Substitutions in a nanobody against LuxU

The target is the phosphorelay protein LuxU from Vibrio brasiliensis: MEYSCTELNYLINNVCFGNEADAMSLIKNLRSEILALGICCDPTSQSFVSIEDISSRKHKLVGSSGLLGLFSLSKYLREIVFIDGQFEYNYYTFVASIRAIISYLDELIRQLGKGKSYRCTCHIE

The starting nanobody is: QVQLVESGGGLVQVGGSLRLSCVVSGSISDIYAIGWYRQAPGKRREMVADILTGDFIFYAGSVKGRFTISRDNAKKTSYLQMNNVKPEDTGVYYCRLLSYDIYWGQGTQVTVSS

In silico complex, binder last:
Amino acid sequence: MEYSCTELNYLINNVCFGNEADAMSLIKNLRSEILALGICCDPTSQSFVSIEDISSRKHKLVGSSGLLGLFSLSKYLREIVFIDGQFEYNYYTFVASIRAIISYLDELIRQLGKGKSYRCTCHIE
Amino acid sequence: QVQLVESGGGLVQVGGSLRLSCVVSGSISDIYAIGWYRQAPGKRREMVADILTGDFIFYAGSVKGRFTISRDNAKKTSYLQMNNVKPEDTGVYYCRLLSYDIYWGQGTQVTVSS
């Protein structure tokens, strides 16, 4: 997943009605939920949960990211597969995916921190 | 731009063998997983075999002991050796690469004739 000016502008303008602080808060909350799901996938964690609960939480994140207009993230999450009885596969696969997801979210945060004048050029149409 | 090109699909008799290949082209910084998924008509796409970072290999229970996944890093190629094929192995086989993006090949048809 690469940074999308179109997706960030949609979040700011269409979801947050121009409020960049709200956009920042929503991205940071989503970032925290992704990390929490990683802990739930860890079979050594006290927060480790069933495949049904992991899949349900991922499905909710697919929906949340889609409602925020973060369609690249929503698509990426939808294509992650959790397999019943394959706890190590699920954990290692999702932990690897966290690198991509956090990199994407941290780039959104970095671009918001620059202010409008310093963001990359986007077509806002 | 990353592209995945599958080859080696076709018609095979029950109990026969087939080898699928997936060539990765383009520039990619990290490969988290490379593997094979399949989709039978009217069913969801399912994992068949996957090689994760650290050379951890996973198989679907239905193919374990019959299929072998391997890779050649110098050729940027993943292989799926399908032995003792069964009618339920019929479907479209997709190469998948998990990285900072998720890449899919166009798929190659495998048909097991009884």
């Amino acid at each position: 997943m690469e940074y999308s000016c179109t997706e960030l502008n949609y979040l700011i303008n269409n979801v947050c009605f121009g409020n960049e602080a709200d956009a920042m808060s929503l991205i940071k909350n989503l970032r925290s939920e992704i990390l929490a799901l990683g802990i739930c996938c860890d079979p050594t964690s006290q927060s480790f949960v069933s495949i049904e609960d992991i899949s349900s939480r991922k499905h909710k994140l697919v929906g949340s990211s889609g409602l925020l207009g973060l369609f690249s993230l929503s698509k990426y999450l939808r294509e992650i597969v959790f397999i019943d009885g394959q706890f190590e596969y699920n954990y290692y696969t999702f932990v690897a995916s966290i690198r991509a997801i956090i990199s994407y979210l941290d780039e959104l945060i970095r671009q918001l921190g620059k202010g409008k004048s310093y963001r990359c050029t986007c077509h806002i149409e | 731009q990353v592209q995945l090109v599958e080859s080696g699909g076709g018609l095979v008799q029950v109990g026969g063998s087939l080898r699928l290949s997936c060539v990765v082209s383009g520039s990619i910084s990290d490969i988290y997983a490379i593997g094979w998924y399949r989709q039978a008509p009217g069913k969801r796409r399912e994992m068949v075999a996957d090689i994760l970072t650290g050379d951890f290999i996973f198989y679907a229970g239905s193919v374990k002991g019959r299929f072998t996944i391997s890779r050649d890093n110098a050729k940027k190629t993943s292989y799926l050796q399908m032995n003792n094929v069964k009618p339920e192995d019929t479907g479209v086989y997709y190469c998948r690469l998990l990285s900072y993006d998720i890449y899919w090949g166009q798929g190659t048809q495998v048909t097991v004739s009884s």

The site is mostly helical. The binder's CDR2 lies against target Glu88, Tyr89 and Tyr92, CDR1 against target Ala96 and Arg99, and CDR3 against target Met1, Tyr76, Glu79 and Ala100. Numbering runs sequentially along each chain, not by an antibody scheme.

Every structure and outcome here comes from prediction, not laboratory measurement. Each candidate is built on the current lead, the best design so far, and compared with it.

The first candidate is D101G in CDR3, and it is predicted to bind better. Asp101 hydrogen-bonds to the backbone of target Met1, whereas glycine only grazes that residue and target Tyr76. Binder Phe56 and Phe58 gain packing on target Tyr92, so a more flexible loop may let the nanobody settle differently. D101G is carried forward.

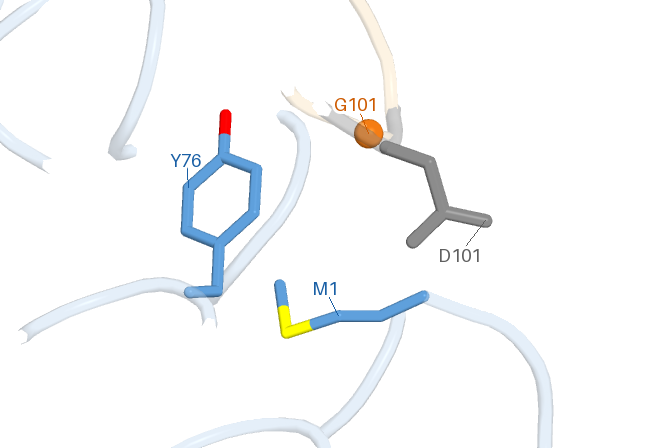
D101G beside target Met1 and Tyr76, with the old side chain gray, the new one orange and target residues blue. These views use one predicted model apiece and draw its polar contacts as dashes; the description keeps to bonds found in a majority of the models.

With I102V, also in CDR3, predicted engagement is essentially unchanged. The shorter valine keeps isoleucine's packing on target Tyr76 and Glu79 but loses target Ile80, while binder Leu98 picks up target Tyr76. The lead keeps Ile102.

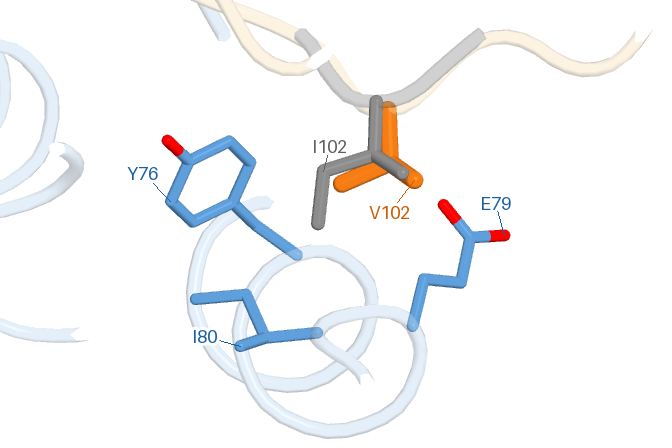
I102V with target Tyr76, Glu79 and Ile80.

Judged against the current lead, L52S in CDR2 has a far looser predicted hold. Leu52 packs on target Tyr89, Tyr92 and Thr93, and with serine the model finds no reliable pose. A small polar side chain probably cannot replace the nonpolar bulk against those rings.

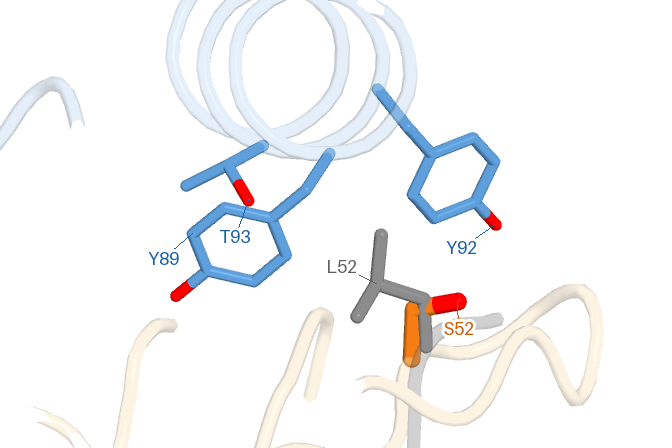
L52S with target Tyr89, Tyr92 and Thr93.

For F56L in CDR2, we'd expect binding on par with the current lead's. Leucine packs on target Tyr92 as phenylalanine does, suggesting that this contact needs no aromatic ring. The lead is unchanged.

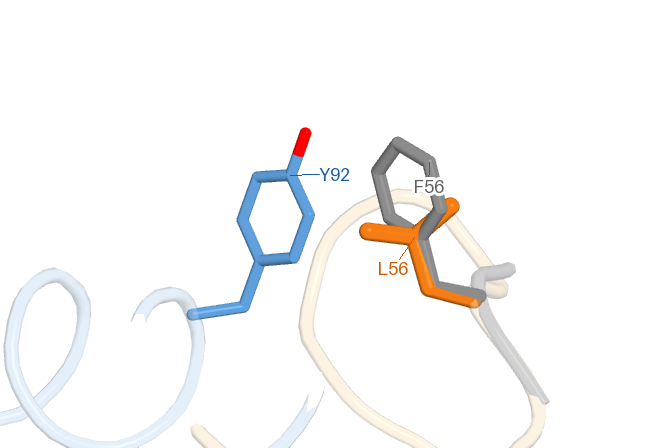
F56L with target Tyr92.

If F58L goes ahead in CDR2, the current lead is predicted to remain by far the better binder. Phe58 packs on target Glu88, Tyr89 and Tyr92, and the leucine variant cannot be placed with confidence. Here a broad, flat ring seems to supply something that hydrophobicity alone does not.

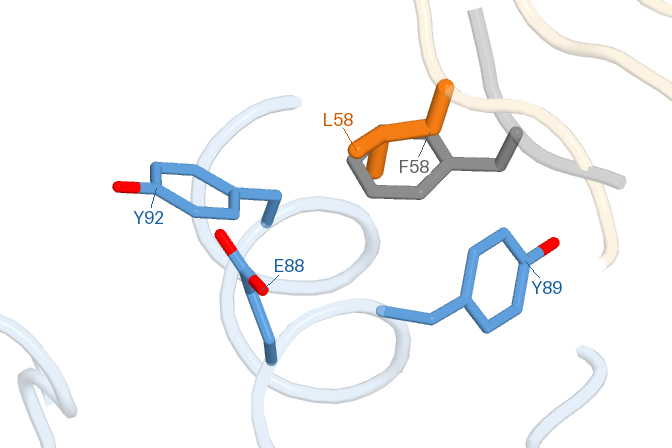
F58L with target Glu88, Tyr89 and Tyr92.

D30G in CDR1 is predicted to bind about the same. Glycine gives up Asp30's salt bridge with target Arg99 and makes no lasting contact, and binder Phe56 loses its packing on target Tyr92. The bridge apparently adds little, as is common for charge pairs near water. Asp30 stays.

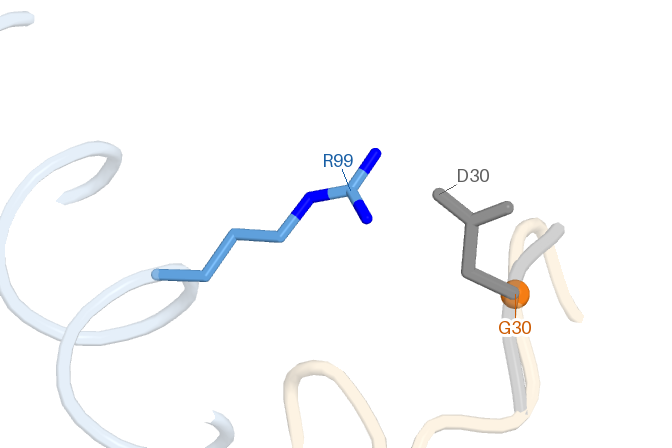
D30G with target Arg99.

Modelled engagement with I102Y in CDR3 stays roughly level. Tyrosine keeps the packing on target Tyr76, Glu79 and Ile80 and adds a hydrogen bond to target Ser97. Binder Trp104 gains one to target Glu79, while binder Phe56 loses target Tyr92. The new bonds bring no net benefit, and the lead stands.

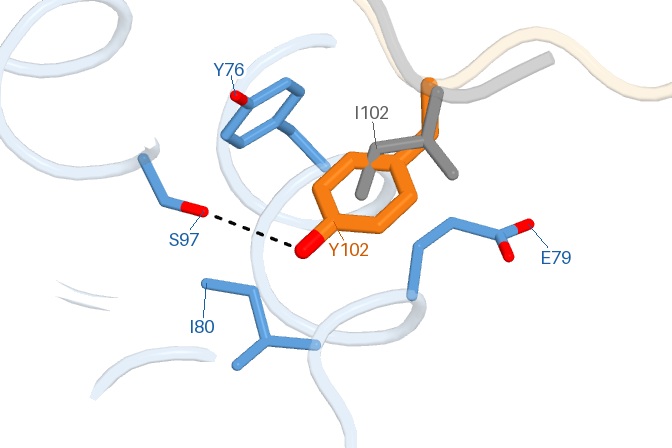
I102Y with target Tyr76, Glu79, Ile80 and Ser97.

Against the current lead, the CDR3 pair L98N/Y100Q has a much weaker predicted grip. Leu98 only brushes target Tyr76, Thr93, Ala96 and Ser97, whereas asparagine packs on and hydrogen-bonds to that tyrosine. Gln100 keeps the backbone bond with target Met1 but loses Tyr100's packing on target Ala100.

Elsewhere, binder Ser99 loses its backbone bond to target Tyr76, while binder Tyr32 gains target Ala100 and binder Thr53 bonds to target Arg99. Lost nonpolar surface may be the cost, but neither substitution can be blamed alone.

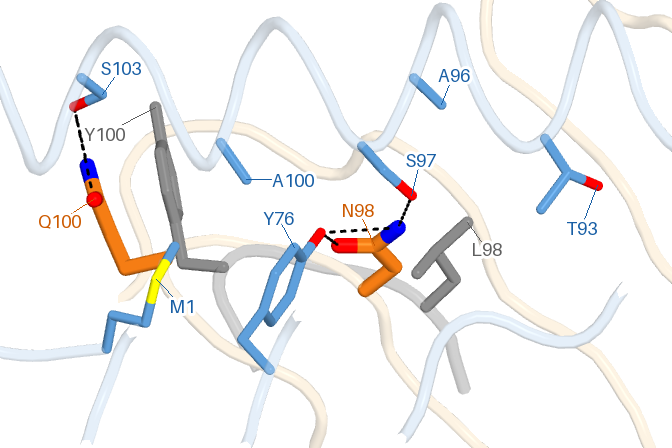
L98N/Y100Q with target Met1, Tyr76, Thr93, Ala96, Ser97, Ala100 and Ser103.

For I102L in CDR3, we'd expect binding far weaker than the current lead's. Leucine keeps target Tyr76 and Glu79 and loses target Ile80, while binder Leu98 gains target Tyr76. Valine makes the same trade without penalty, so the contacts do not explain this result.

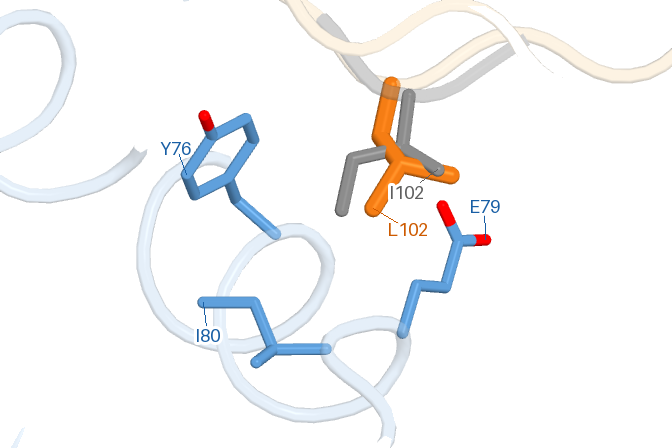
I102L with target Tyr76, Glu79 and Ile80.

With R96I at the base of CDR3, the current lead is predicted to bind much better than the candidate. Arg96 makes only glancing contact with target Tyr89, yet isoleucine leaves no dependable pose. So faint a contact cannot explain this, and the arginine may instead support the binder's own structure.

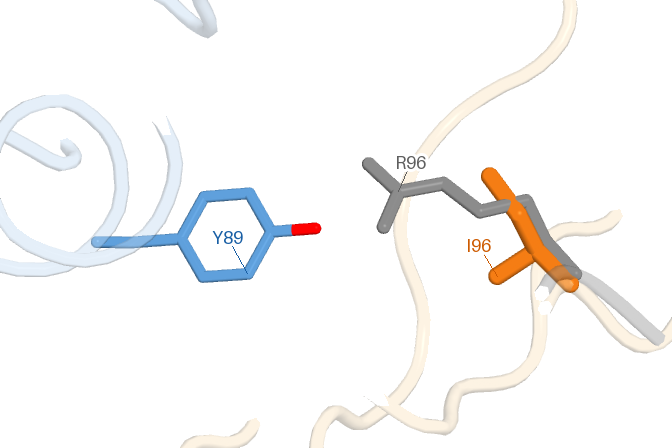
R96I, laid onto the earlier design's pose, with target Tyr89.

F56K in CDR2 is predicted to bind better. Lysine's hydrocarbon stem can pack like a nonpolar side chain, and it keeps phenylalanine's contact with target Tyr92. The contacts show no clear gain, though a positive charge may suit nearby target Glu88. This candidate becomes the current lead.

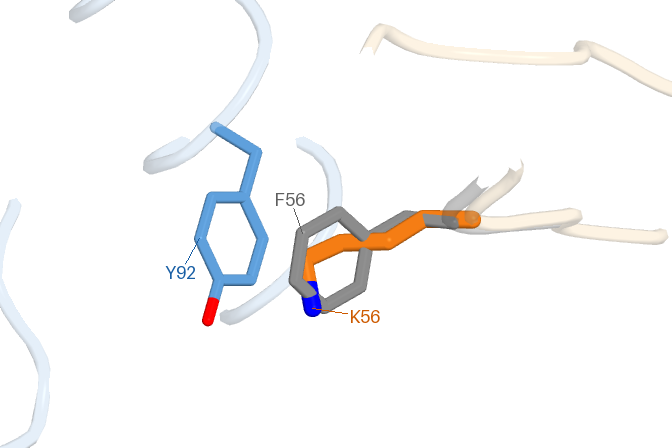
F56K with target Tyr92.

With K56D at that same position, predicted engagement falls sharply. Lysine's packing on target Tyr92 gives way to a complex the model cannot settle on. Repulsion between aspartate and target Glu88 is a plausible cause, since the neutral and positive residues tried here are tolerated.

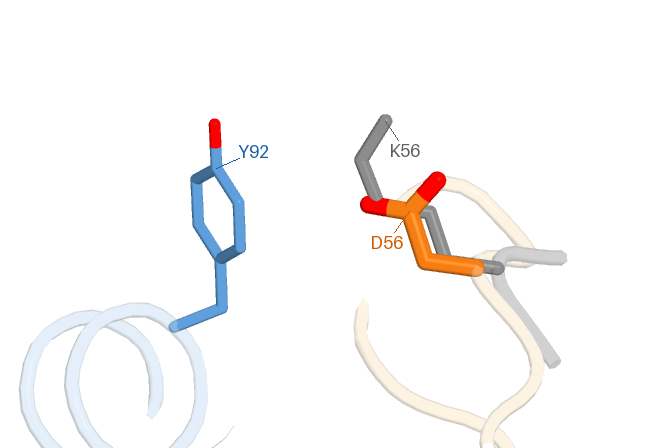
K56D with target Tyr92.

Judged against the current lead, Y32F in CDR1 has a firmer predicted hold. Both rings pack on target Ala96 and Arg99, so the contacts leave the gain unexplained. Dropping the hydroxyl may spare the cost of burying a polar group. Y32F joins the lead.

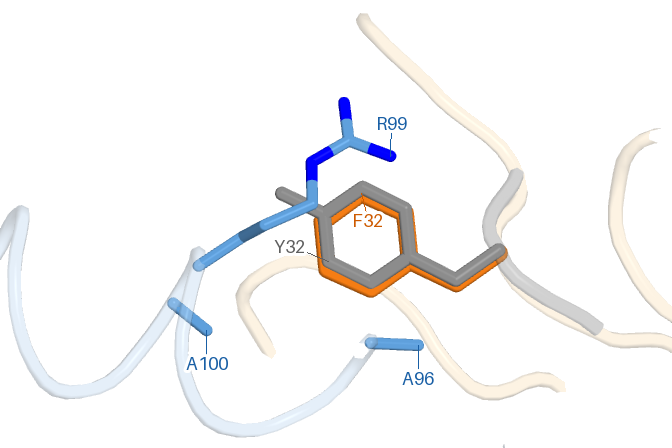
Y32F with target Ala96, Arg99 and Ala100.

For I31L/L98I, in CDR1 and CDR3 respectively, we'd expect stronger binding than the current lead's. Neither residue at 31 touches the target consistently, but Ile98 packs on target Ala96, which leucine only skims. Binder Thr53 gains packing on target Val95 and Ala96 and a hydrogen bond to the latter's backbone, while binder Tyr59 loses its backbone bond to target Gln86. The pair may seat the binder more snugly on this helix. Both are carried forward, with the credit undivided.

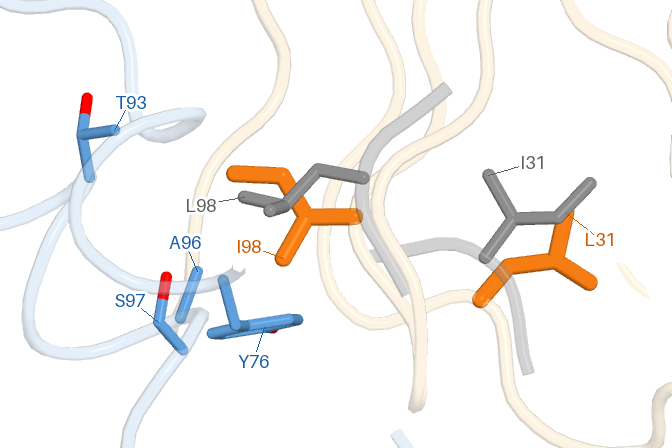
I31L/L98I with target Tyr76, Thr93, Ala96 and Ser97.

If T53P goes ahead in CDR2, it is predicted roughly to match the current lead. Proline keeps the packing on target Val95 and Ala96 but lacks threonine's hydrogen bond. Binder Asp30 and Leu31 engage target Arg99, while binder Phe32, Phe58 and Tyr100 lose target Arg99, Tyr92 and Ser103 respectively. The shifts appear to cancel, and Thr53 stays.

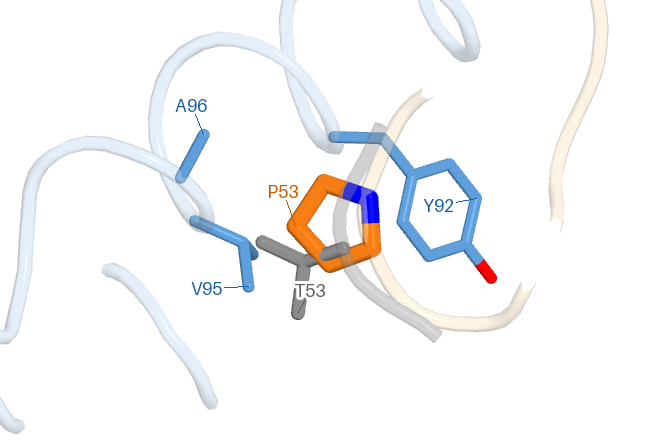
T53P with target Tyr92, Val95 and Ala96.

K56G in CDR2 is predicted to bind about as well as the current lead. In that lead, Lys56 forms a salt bridge with target Glu88 and packs on target Tyr92. Glycine does neither, and binder Thr53 loses its bond to target Ala96. Lysine is kept, but avoiding a negative charge here seems to matter more than making the bridge.

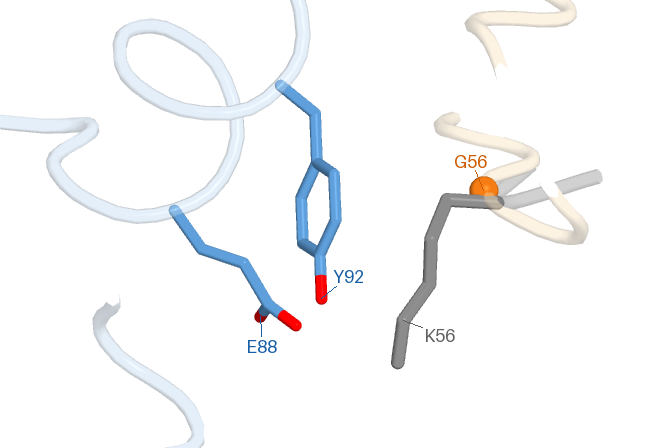
K56G with target Glu88 and Tyr92.

With I98T in CDR3, modelled engagement drops steeply. Ile98 packs on target Ala96, whereas threonine just skims it and target Tyr76. Binder Leu52 loses target Thr93 and binder Thr53 loses target Ala96, and new hydrogen bonds from binder Arg96 and Trp104 to target Glu79 fail to compensate. Together with the earlier asparagine candidate, this suggests that position 98 needs nonpolar bulk.

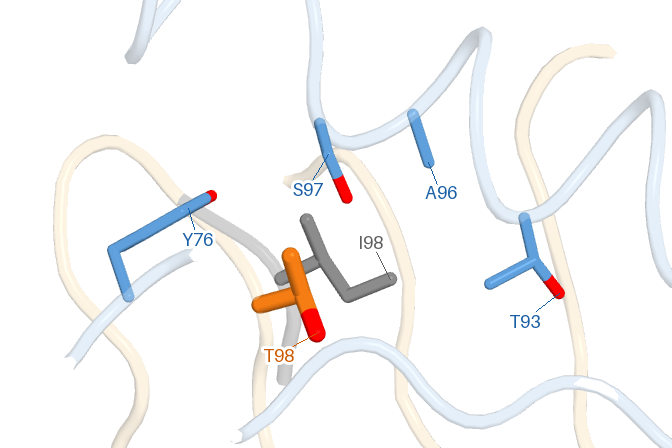
I98T with target Tyr76, Thr93, Ala96 and Ser97.

Judged against the current lead, T53L in CDR2 has a predicted hold neither firmer nor looser. Like proline, leucine packs on target Val95 and Ala96 without threonine's hydrogen bond, so that bond looks dispensable. The lead is unchanged.

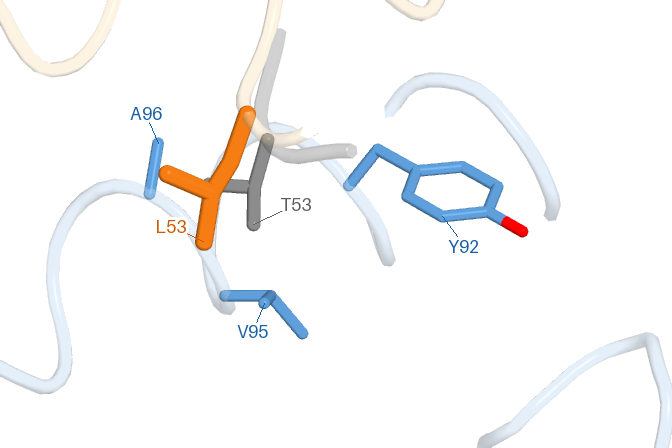
T53L with target Tyr92, Val95 and Ala96.

For D30Q in CDR1, we'd expect binding comparable to the current lead's. Asp30 now only grazes target Arg99, and neutral glutamine does the same. As with glycine, removing this charge seems to matter little, and Asp30 stays.

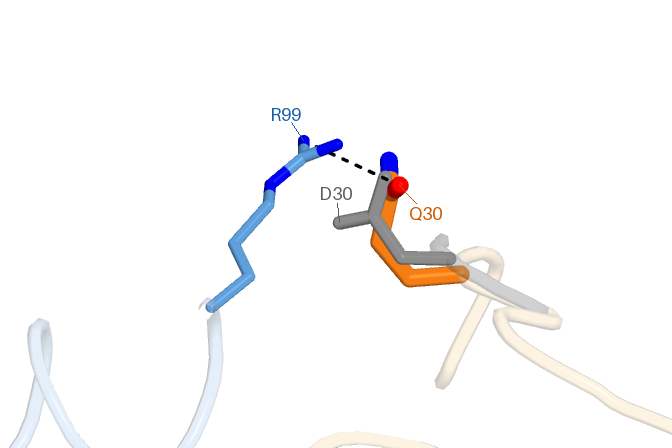
D30Q with target Arg99.

The best design carries I31L/Y32F/F56K/L98I/D101G and has a confidently modelled interface, with predicted binding far better than the starting nanobody's: QVQLVESGGGLVQVGGSLRLSCVVSGSISDLFAIGWYRQAPGKRREMVADILTGDKIFYAGSVKGRFTISRDNAKKTSYLQMNNVKPEDTGVYYCRLISYGIYWGQGTQVTVSS

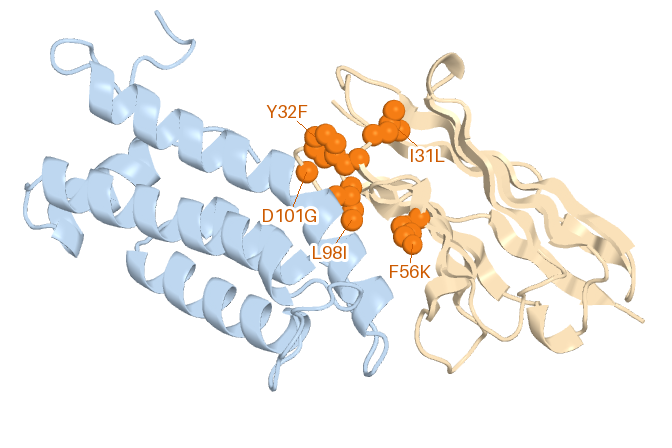
The whole final complex, with the target pale blue, the binder pale orange and side chains that differ from the start as orange spheres.

The predictions favor a binder that covers target Tyr89 and Tyr92 with leucine at 52 and an aromatic ring at 58, while binder Tyr37 and Asp50 hydrogen-bond to target Tyr89. Around target Ala96 and Arg99, they favor a bulky nonpolar residue at 98 and phenylalanine over tyrosine at 32. In CDR3 they favor keeping Arg96 and placing glycine at 101, beside binder Ser99 and Tyr100, whose backbones bond to target Tyr76 and Met1.

Binder positions 30 and 53 accept every replacement tried, position 102 takes isoleucine, valine or tyrosine, and position 56 does well with lysine or glycine. The predictions argue against serine at 52, leucine at 58 or 102, aspartate at 56, isoleucine at 96 and small polar residues at 98. Overall, they favor preserving close nonpolar packing over adding hydrogen bonds or salt bridges.